# Designing a minibinder against a BFN domain-containing protein

The target, a BFN domain-containing protein from unclassified Deltaproteobacteria: MNTLIQLEIGVLLIDTATQQPVVMLKDLNEERALPIVIGLSEAGAIASEMERLQFPRPMTHDLLKNLLDTFQATLEKIVVCDLRENTFYAQLHITKDGEELLVDARPSDAIALALRAGAAIYACESVIDKAAVSTSKLQVEEPPEPEELHVPEASDDAELIKEFLEGLREGDFGKYKM

The starting binder, 77 residues in four helices: QRRFILFLIFKLMLEQGELSFDEFIQLLSHFAKKMKNEEKKEKMKKIIEIIEKNPDEIDHEFMEEILDFFQRLLEKQ

Co-folded model of the target and the binder:
Amino acid sequence: MNTLIQLEIGVLLIDTATQQPVVMLKDLNEERALPIVIGLSEAGAIASEMERLQFPRPMTHDLLKNLLDTFQATLEKIVVCDLRENTFYAQLHITKDGEELLVDARPSDAIALALRAGAAIYACESVIDKAAVSTSKLQVEEPPEPEELHVPEASDDAELIKEFLEGLREGDFGKYKM
Amino acid sequence: QRRFILFLIFKLMLEQGELSFDEFIQLLSHFAKKMKNEEKKEKMKKIIEIIEKNPDEIDHEFMEEILDFFQRLLEKQ
């Protein structure tokens, strides 16, 4: 019997050694997280939905959601269901006309689609047991802002904007490209 | 902070040619809407308008610098 553990997106991060995006799926009530290495375009799809950013044209995962809607199919949940040879597997649990359909998917695509559809994210407990890490070991921290002194905000930003605008008028991008 | 990582992801996408010019403009517009200071928001909007009117004069390195600039403005508020 494979118990399903509900997860939510904890963080997106970039592994500095590999430069690969990683999505951390955390247990809602526990201190465990499942790290999944994903592609950059899938990280962008996840990030855009987390930020509620809407592009002028549908991206791939927007199109997938639109196709589900067009065929009147409902994404009930996604499940990260297996880990084989260091590869994670996921299933889309879809209902159409009262019938349950299971579709194989990469976890990255499943997550991006689940966010758009408002579907819950799960993993099998066996996958969590194999691959999850303690959240107390996760150090996701932005560098502190080096701004320590009281400085009028407009003076710093106004000068940079002015130089940028002047550069564009002259058609010279060299200094600003730096 | 969560917004910093999101900026980094979009910057990497821009660096690798994964964002179209229109998508870049929408990204900038999205972040300008997040600016609380109305004077800075209007300046950010003016920058976006200039970029939109001069698409052939902007390369990816310049786009990355603008994204970094918008990020810094948002982090200071």

Binder helix 1 lies across the target's L12 and I14 and its helix from L40 to E51. Helix 2 meets the target loop from L53 to P56, while helices 3 and 4 reach the region around target I161 and F164. All structures and binding effects here are computed, not measured.

Each variant is built on, and compared with, the incumbent, the best design so far. Target residues are labelled as such; all others are the binder's.

## Helix 1 and the flanking helices

The first variant, I9V+E23L+L73Y, changes residues touching target L12 and A43, target F55, and target D157, respectively. It is predicted to lose much affinity. The binder moves, Y73 only grazes its partner, and the shorter V9 misses target L12, plausibly loosening the hydrophobic fit.

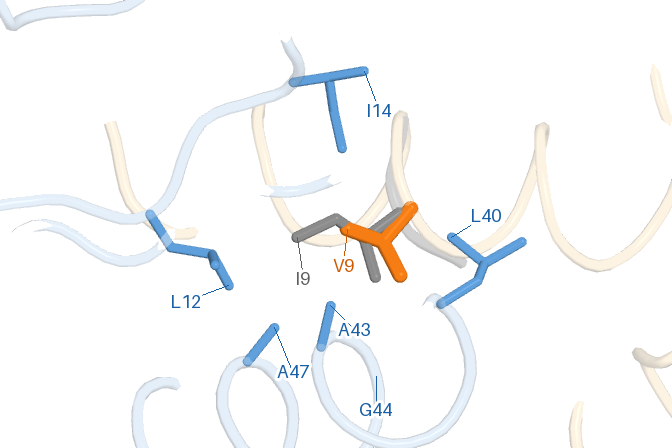
I9V near target L12 and A43, with the old side chain gray, the new one orange and target residues blue. In every panel, a dashed line is a polar contact in that particular model; the description keeps to bonds found in a majority of the models.

In L6Y+L14I+E52R, only L6 starts at the interface, against target A47 and E51. These mutations yield a tighter predicted binder, the new incumbent. Y6 also reaches target L12 and M50, while I14 and R52 make no lasting contact. The broad ring probably covers this largely nonpolar patch better, although it is not tested alone.

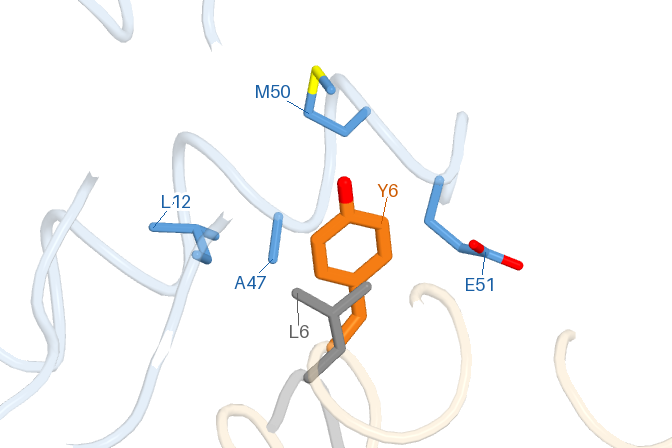
L6Y with target L12, A47, M50 and E51.

L19R+E23F+L73I replaces L19 and E23, both beside target F55 and M59, and L73, against target D157. Compared with the incumbent, it shows a large predicted loss of affinity. F23 meets target L53 and F55, but the binder shifts and F10 leaves target G44 and F55. Disturbed helix 1 packing may outweigh the new contacts.

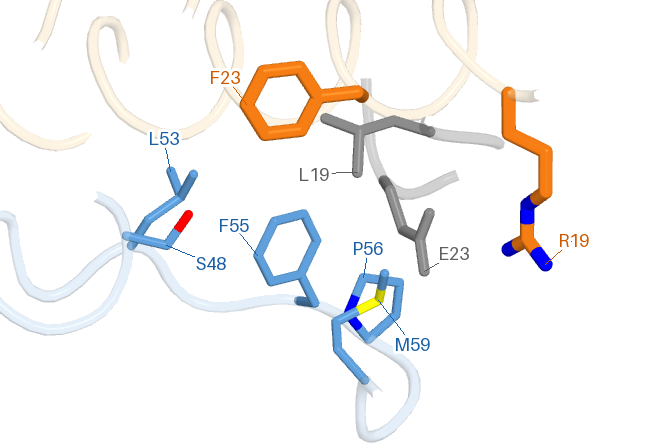
E23F and L19R near target L53, F55 and M59.

K43R+E57R alters residues resting on target I161 and F173, respectively. Its computed affinity is about unchanged, and it is not kept. The arginines only brush target I161 and R169, suggesting that the original contacts contribute little.

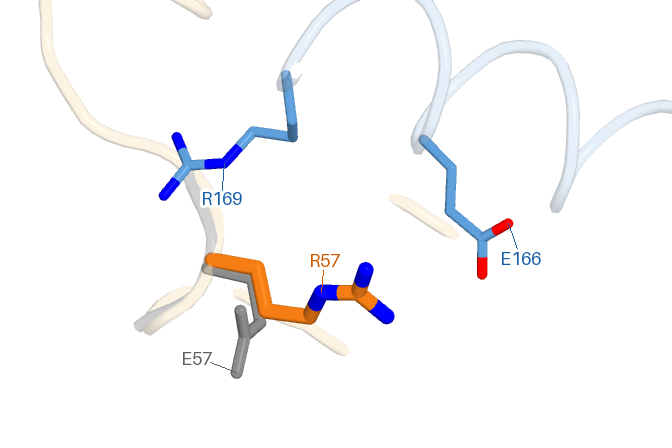
E57R near target E166 and R169, with the old binder overlaid on the new pose.

Y6F+I9F+L73I changes the tyrosine, I9 (against target L12, I14 and A43) and L73 (against target D157). The modelled complex binds far less tightly. In a shifted pose, F6 misses target L12 and M50, F9 merely skims target L40, and I73 is free of the target. A ring may be too bulky at position 9.

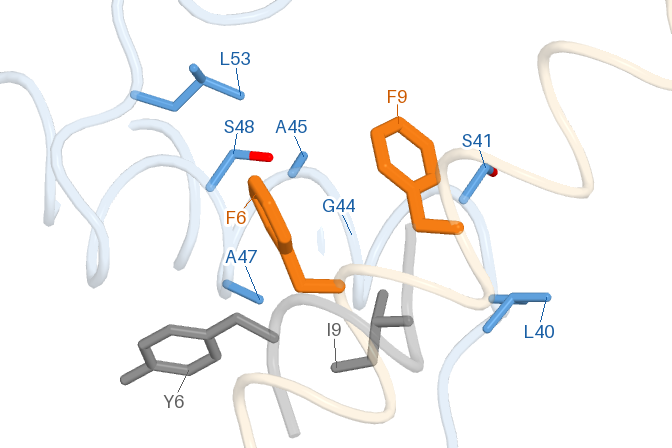
I9F and Y6F near target L40, G44 and A47.

## The outer helices and connecting loops

L19G+E65D+F69S replaces L19, lightly touching target F55 and M59, the noncontacting E65, and F69, against target L160 and I161. The prediction is much weaker binding. D65 hydrogen-bonds to target Y176, but S69 gives up most of the ring's packing and R3 loses its salt bridge to target E51. The new bond apparently cannot compensate.

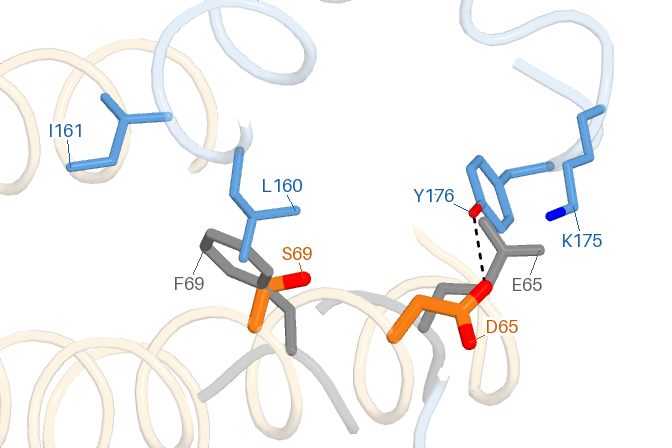
F69S and E65D with target L160, I161, K175 and Y176.

Q26H+I50Q changes Q26, which hydrogen-bonds to the target Q54 backbone and touches target F55 and P56, and I50, against target L165 and L168. The variant is expected to match the incumbent, which stays. H26 retains only target P56 and Q50 grazes target L168, so the lost interactions appear dispensable.

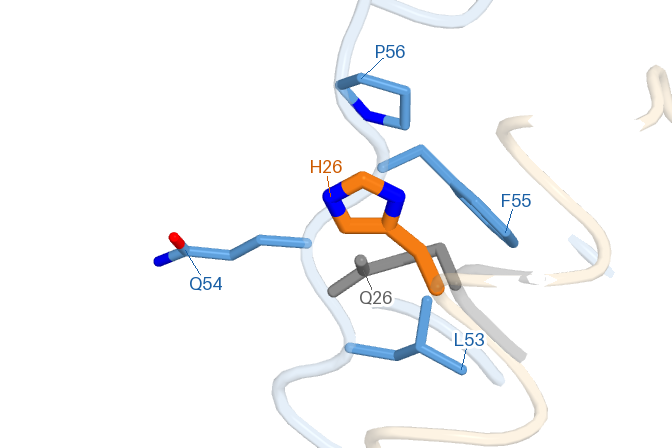
Q26H beside target Q54, F55 and P56.

In M13A+L27Y+K43F, the old residues touch target L40 and G44, target L53 (faintly), and target I161, respectively. The mutations yield a far looser predicted binder. It cannot be placed reliably, so its contacts offer no explanation, though alanine could leave a gap where methionine lay.

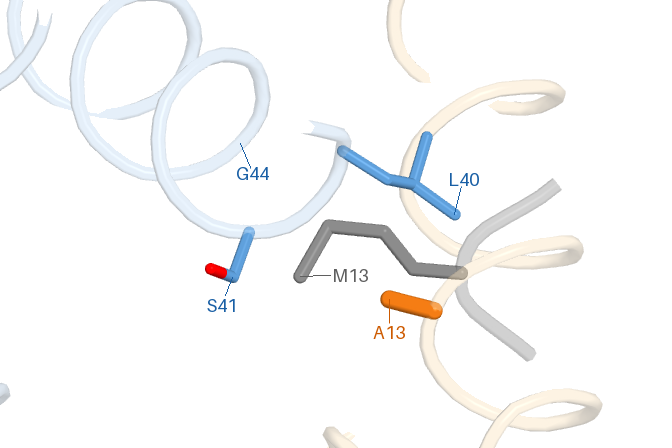
M13A with target L40, S41 and G44.

E18L+I58V changes loop residues with no persistent target contact. This binder shows a predicted gain in affinity and becomes the incumbent. L18 now lies against target L40, and V58 brushes target F173. Replacing a charge with leucine probably extends the hydrophobic contact beside helix 1.

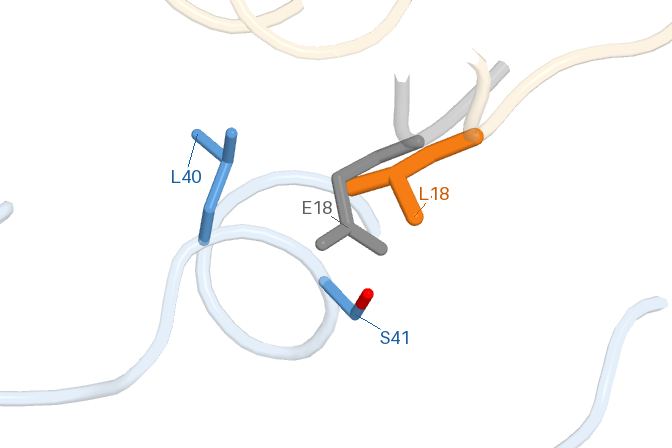
E18L near target L40 and S41.

## The target's L40 patch and L168 region

L12M+K40G+L67I replaces L12, against target I14 and L40; K40, salt-bridged to target D157 and touching target I161; and the noncontacting L67. Computed affinity rises, and all three mutations are carried forward. M12 keeps the same partners, G40 loses its own, and the binder repositions. The contacts do not explain the gain, but the salt bridge appears unnecessary.

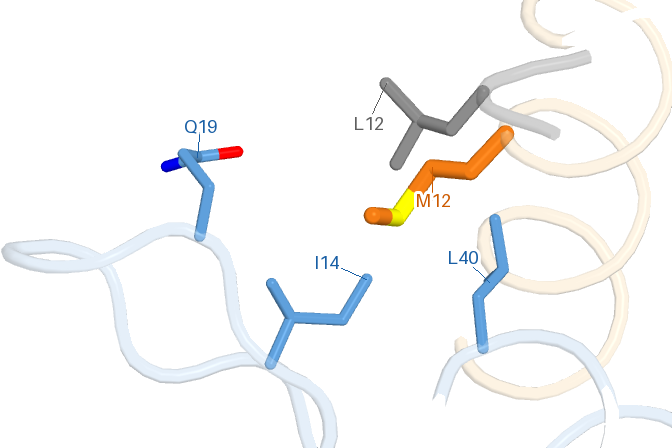
L12M with target I14, Q19 and L40.

M13L+E23W+R72F alters M13, against target L40 and G44; E23, against target F55; and R72, grazing target P146 and L168. The complex is predicted to bind far less tightly, with no dependable pose. Both variants replacing M13 thus lack a clear placement, hinting that methionine matters, though neither isolates it.

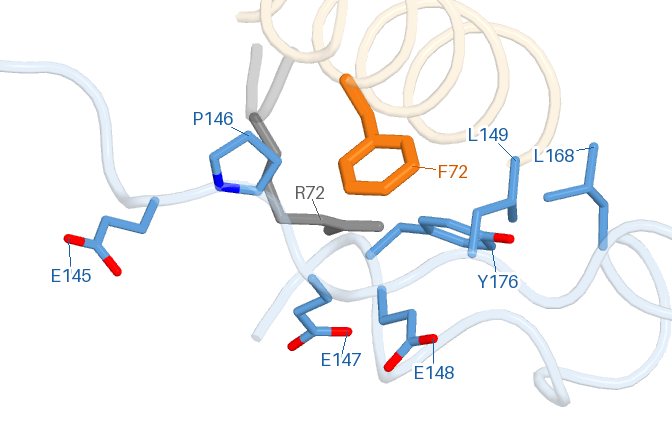
R72F near target P146, L149 and L168.

I51V+P55G changes residues that do not engage the target. Binding is predicted to be essentially unchanged, and the incumbent stands. The binder shifts, bringing V51 lightly against target L168 and E57 and V58 against target F173. These peripheral contacts seem to add little.

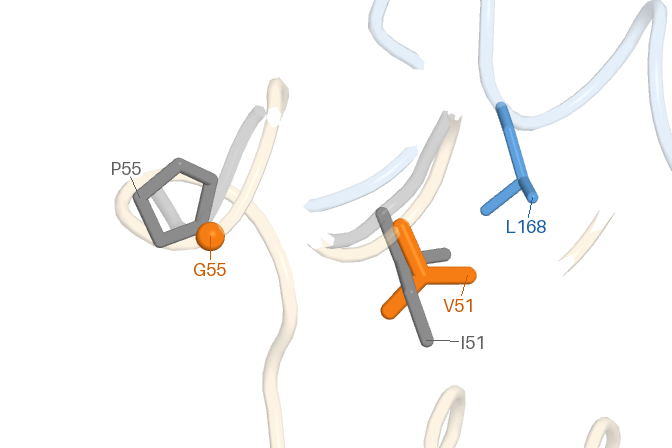
I51V and P55G with target L168, the old binder overlaid on the new pose.

## Helices 1 and 4

In I5R+F62I+R72M, I5 starts by brushing target L12, R72 by brushing target P146 and L168, and F62 without contact. The variant is expected to lose much affinity. R5 reaches the patch Y6 had covered and pairs with target E51, while R3 loses that salt bridge and F10 leaves target G44. The arginine may displace interactions rather than add to them.

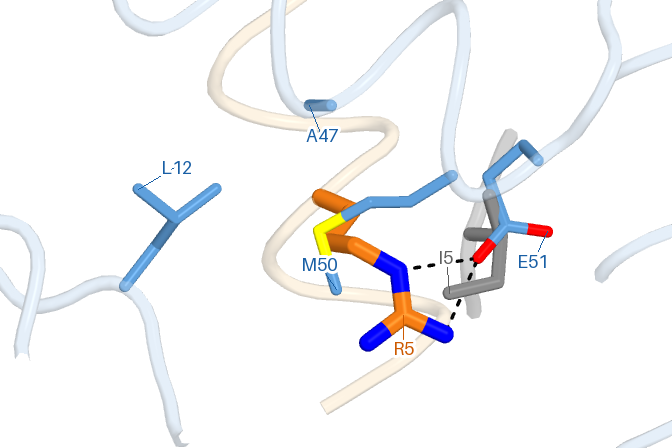
I5R with target L12, A47, M50 and E51, the old binder overlaid on the new pose.

F4M+Y6F+F10L replaces the noncontacting F4, Y6 (against target L12, A47, M50 and E51) and F10 (against target G44, A47, S48 and L53). It yields a much looser predicted binder. M4 finds target P143, but F6 again misses target L12 and M50, L10 disengages, and H30 loses a hydrogen bond to target E51. Leucine probably cannot fill the ring's place.

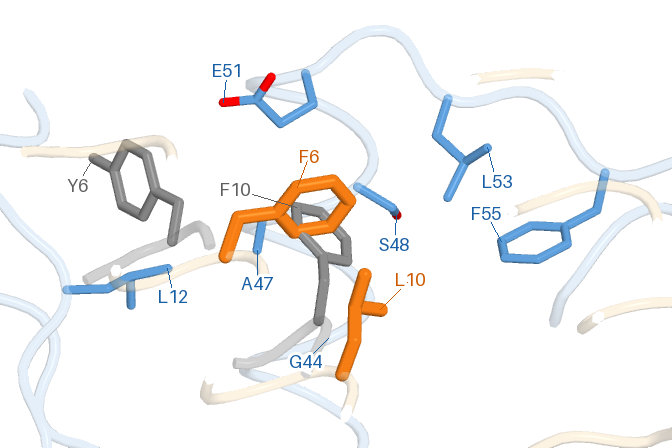
Y6F and F10L near target L12, G44, A47, E51 and L53.

M63A+Q71E changes helix 4 residues with no stable target contact. Relative to the incumbent, it shows a predicted loss of affinity. E71 skims target P146, and in the shifted pose K34 replaces R3 at target E51 while F10 leaves target G44. The effect may be indirect, through the binder's own packing.

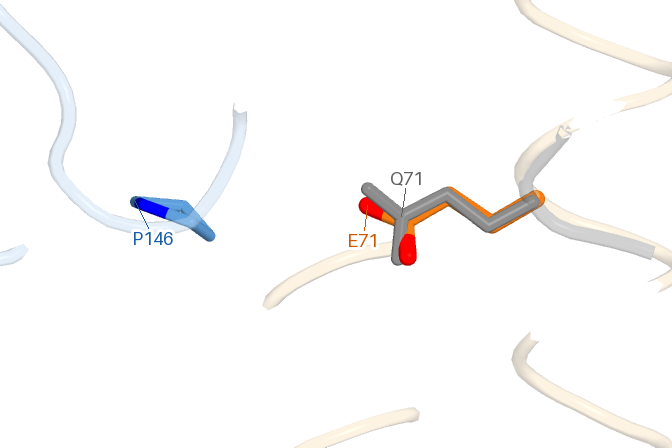
Q71E near target P146, with the old binder overlaid on the new pose.

Y6R+E39S+R72Y replaces the tyrosine, the noncontacting E39, and R72, at the edge of target P146 and L168. Computed affinity falls. R6 forms a salt bridge with target E51 but misses target L12, and R3 and F10 again lose contacts. The added charge appears a poor exchange for the ring's coverage.

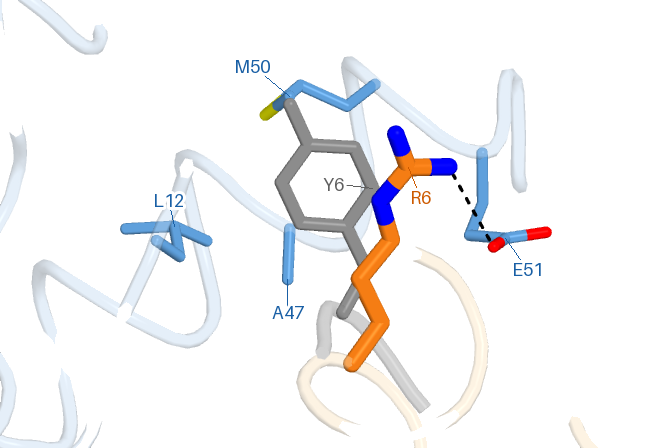
Y6R with target L12, A47, M50 and E51.

## Helix 2 and the target's F55 loop

Q16T+E23P+E61Y changes residues touching target L40, F55 and K175, respectively. The modelled complex binds far less tightly. P23 keeps its partner, but T16 mostly withdraws and Y61 disengages. Proline may distort helix 2, since H30 loses its hydrogen bond to the target E51 backbone and F31 leaves that residue.

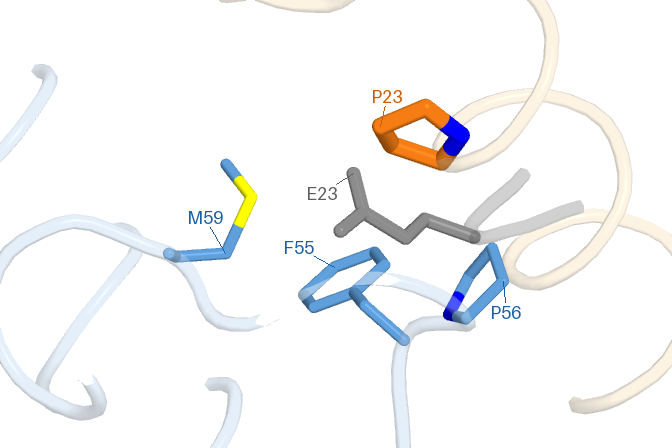
E23P near target F55, P56 and M59.

R2H+E23Y+K46M replaces R2, grazing target G10; E23, against target F55; and the noncontacting K46. Predicted binding is about unchanged, so it is not adopted. Y23 spans target F55, P56 and M59, and H2 meets target V11, but I9 loses target L12, possibly offsetting them. Position 23 can apparently accept a ring, so bulk alone need not explain the earlier losses.

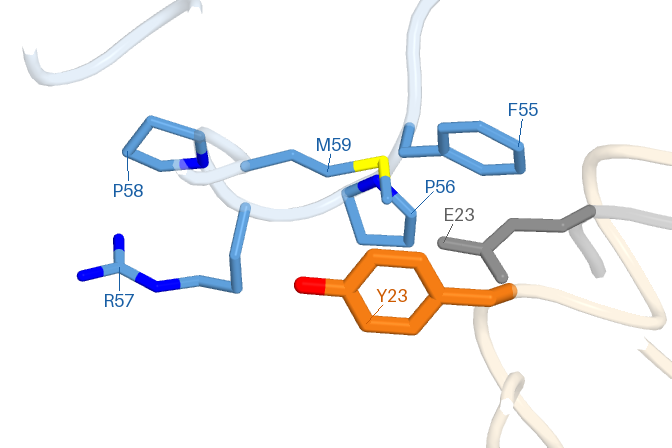
E23Y with target F55, P56 and M59.

## What the target wants from a binder

The best design carries L6Y+L12M+L14I+E18L+K40G+E52R+I58V+L67I. It has a confidently modelled interface and is predicted to bind far better than the start.

Its sequence: QRRFIYFLIFKMMIEQGLLSFDEFIQLLSHFAKKMKNEEGKEKMKKIIEIIRKNPDEVDHEFMEEIIDFFQRLLEKQ

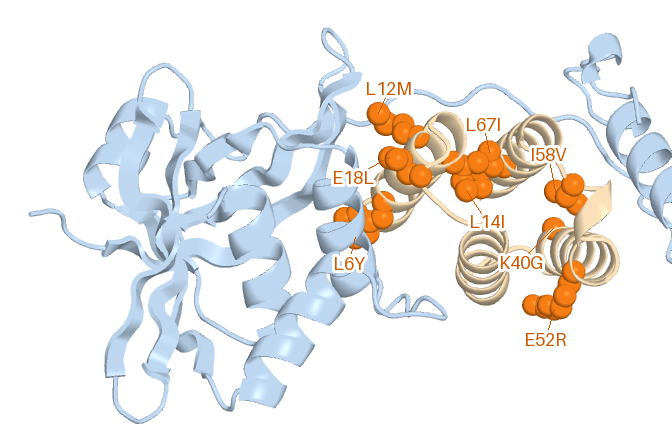
The final complex, with the target pale blue, the binder pale orange and side chains that differ from the start as orange spheres.

The predictions favor a hydrophobic helix 1 face: tyrosine at 6 spanning target L12 to E51, isoleucine at 9, phenylalanine at 10 over target G44 and A47, and methionines at 12 and 13 joining leucine at 18 around target L40. They also favor keeping R3 and H30 as polar partners of target E51, and a large hydrophobic residue such as F69 near target F164 and L168. Positions 26, 50 and 57 appear more tolerant.

The predictions disfavor shrinking residues 6, 10 or 13, resizing residue 9, placing arginine at 5 or 6, and putting proline in helix 2. Every variant replacing R72 or L73 is also predicted to lose affinity. Because mutations always come in groups, these preferences are inferences, but new contacts consistently fail to pay when they cost R3 its place against target E51.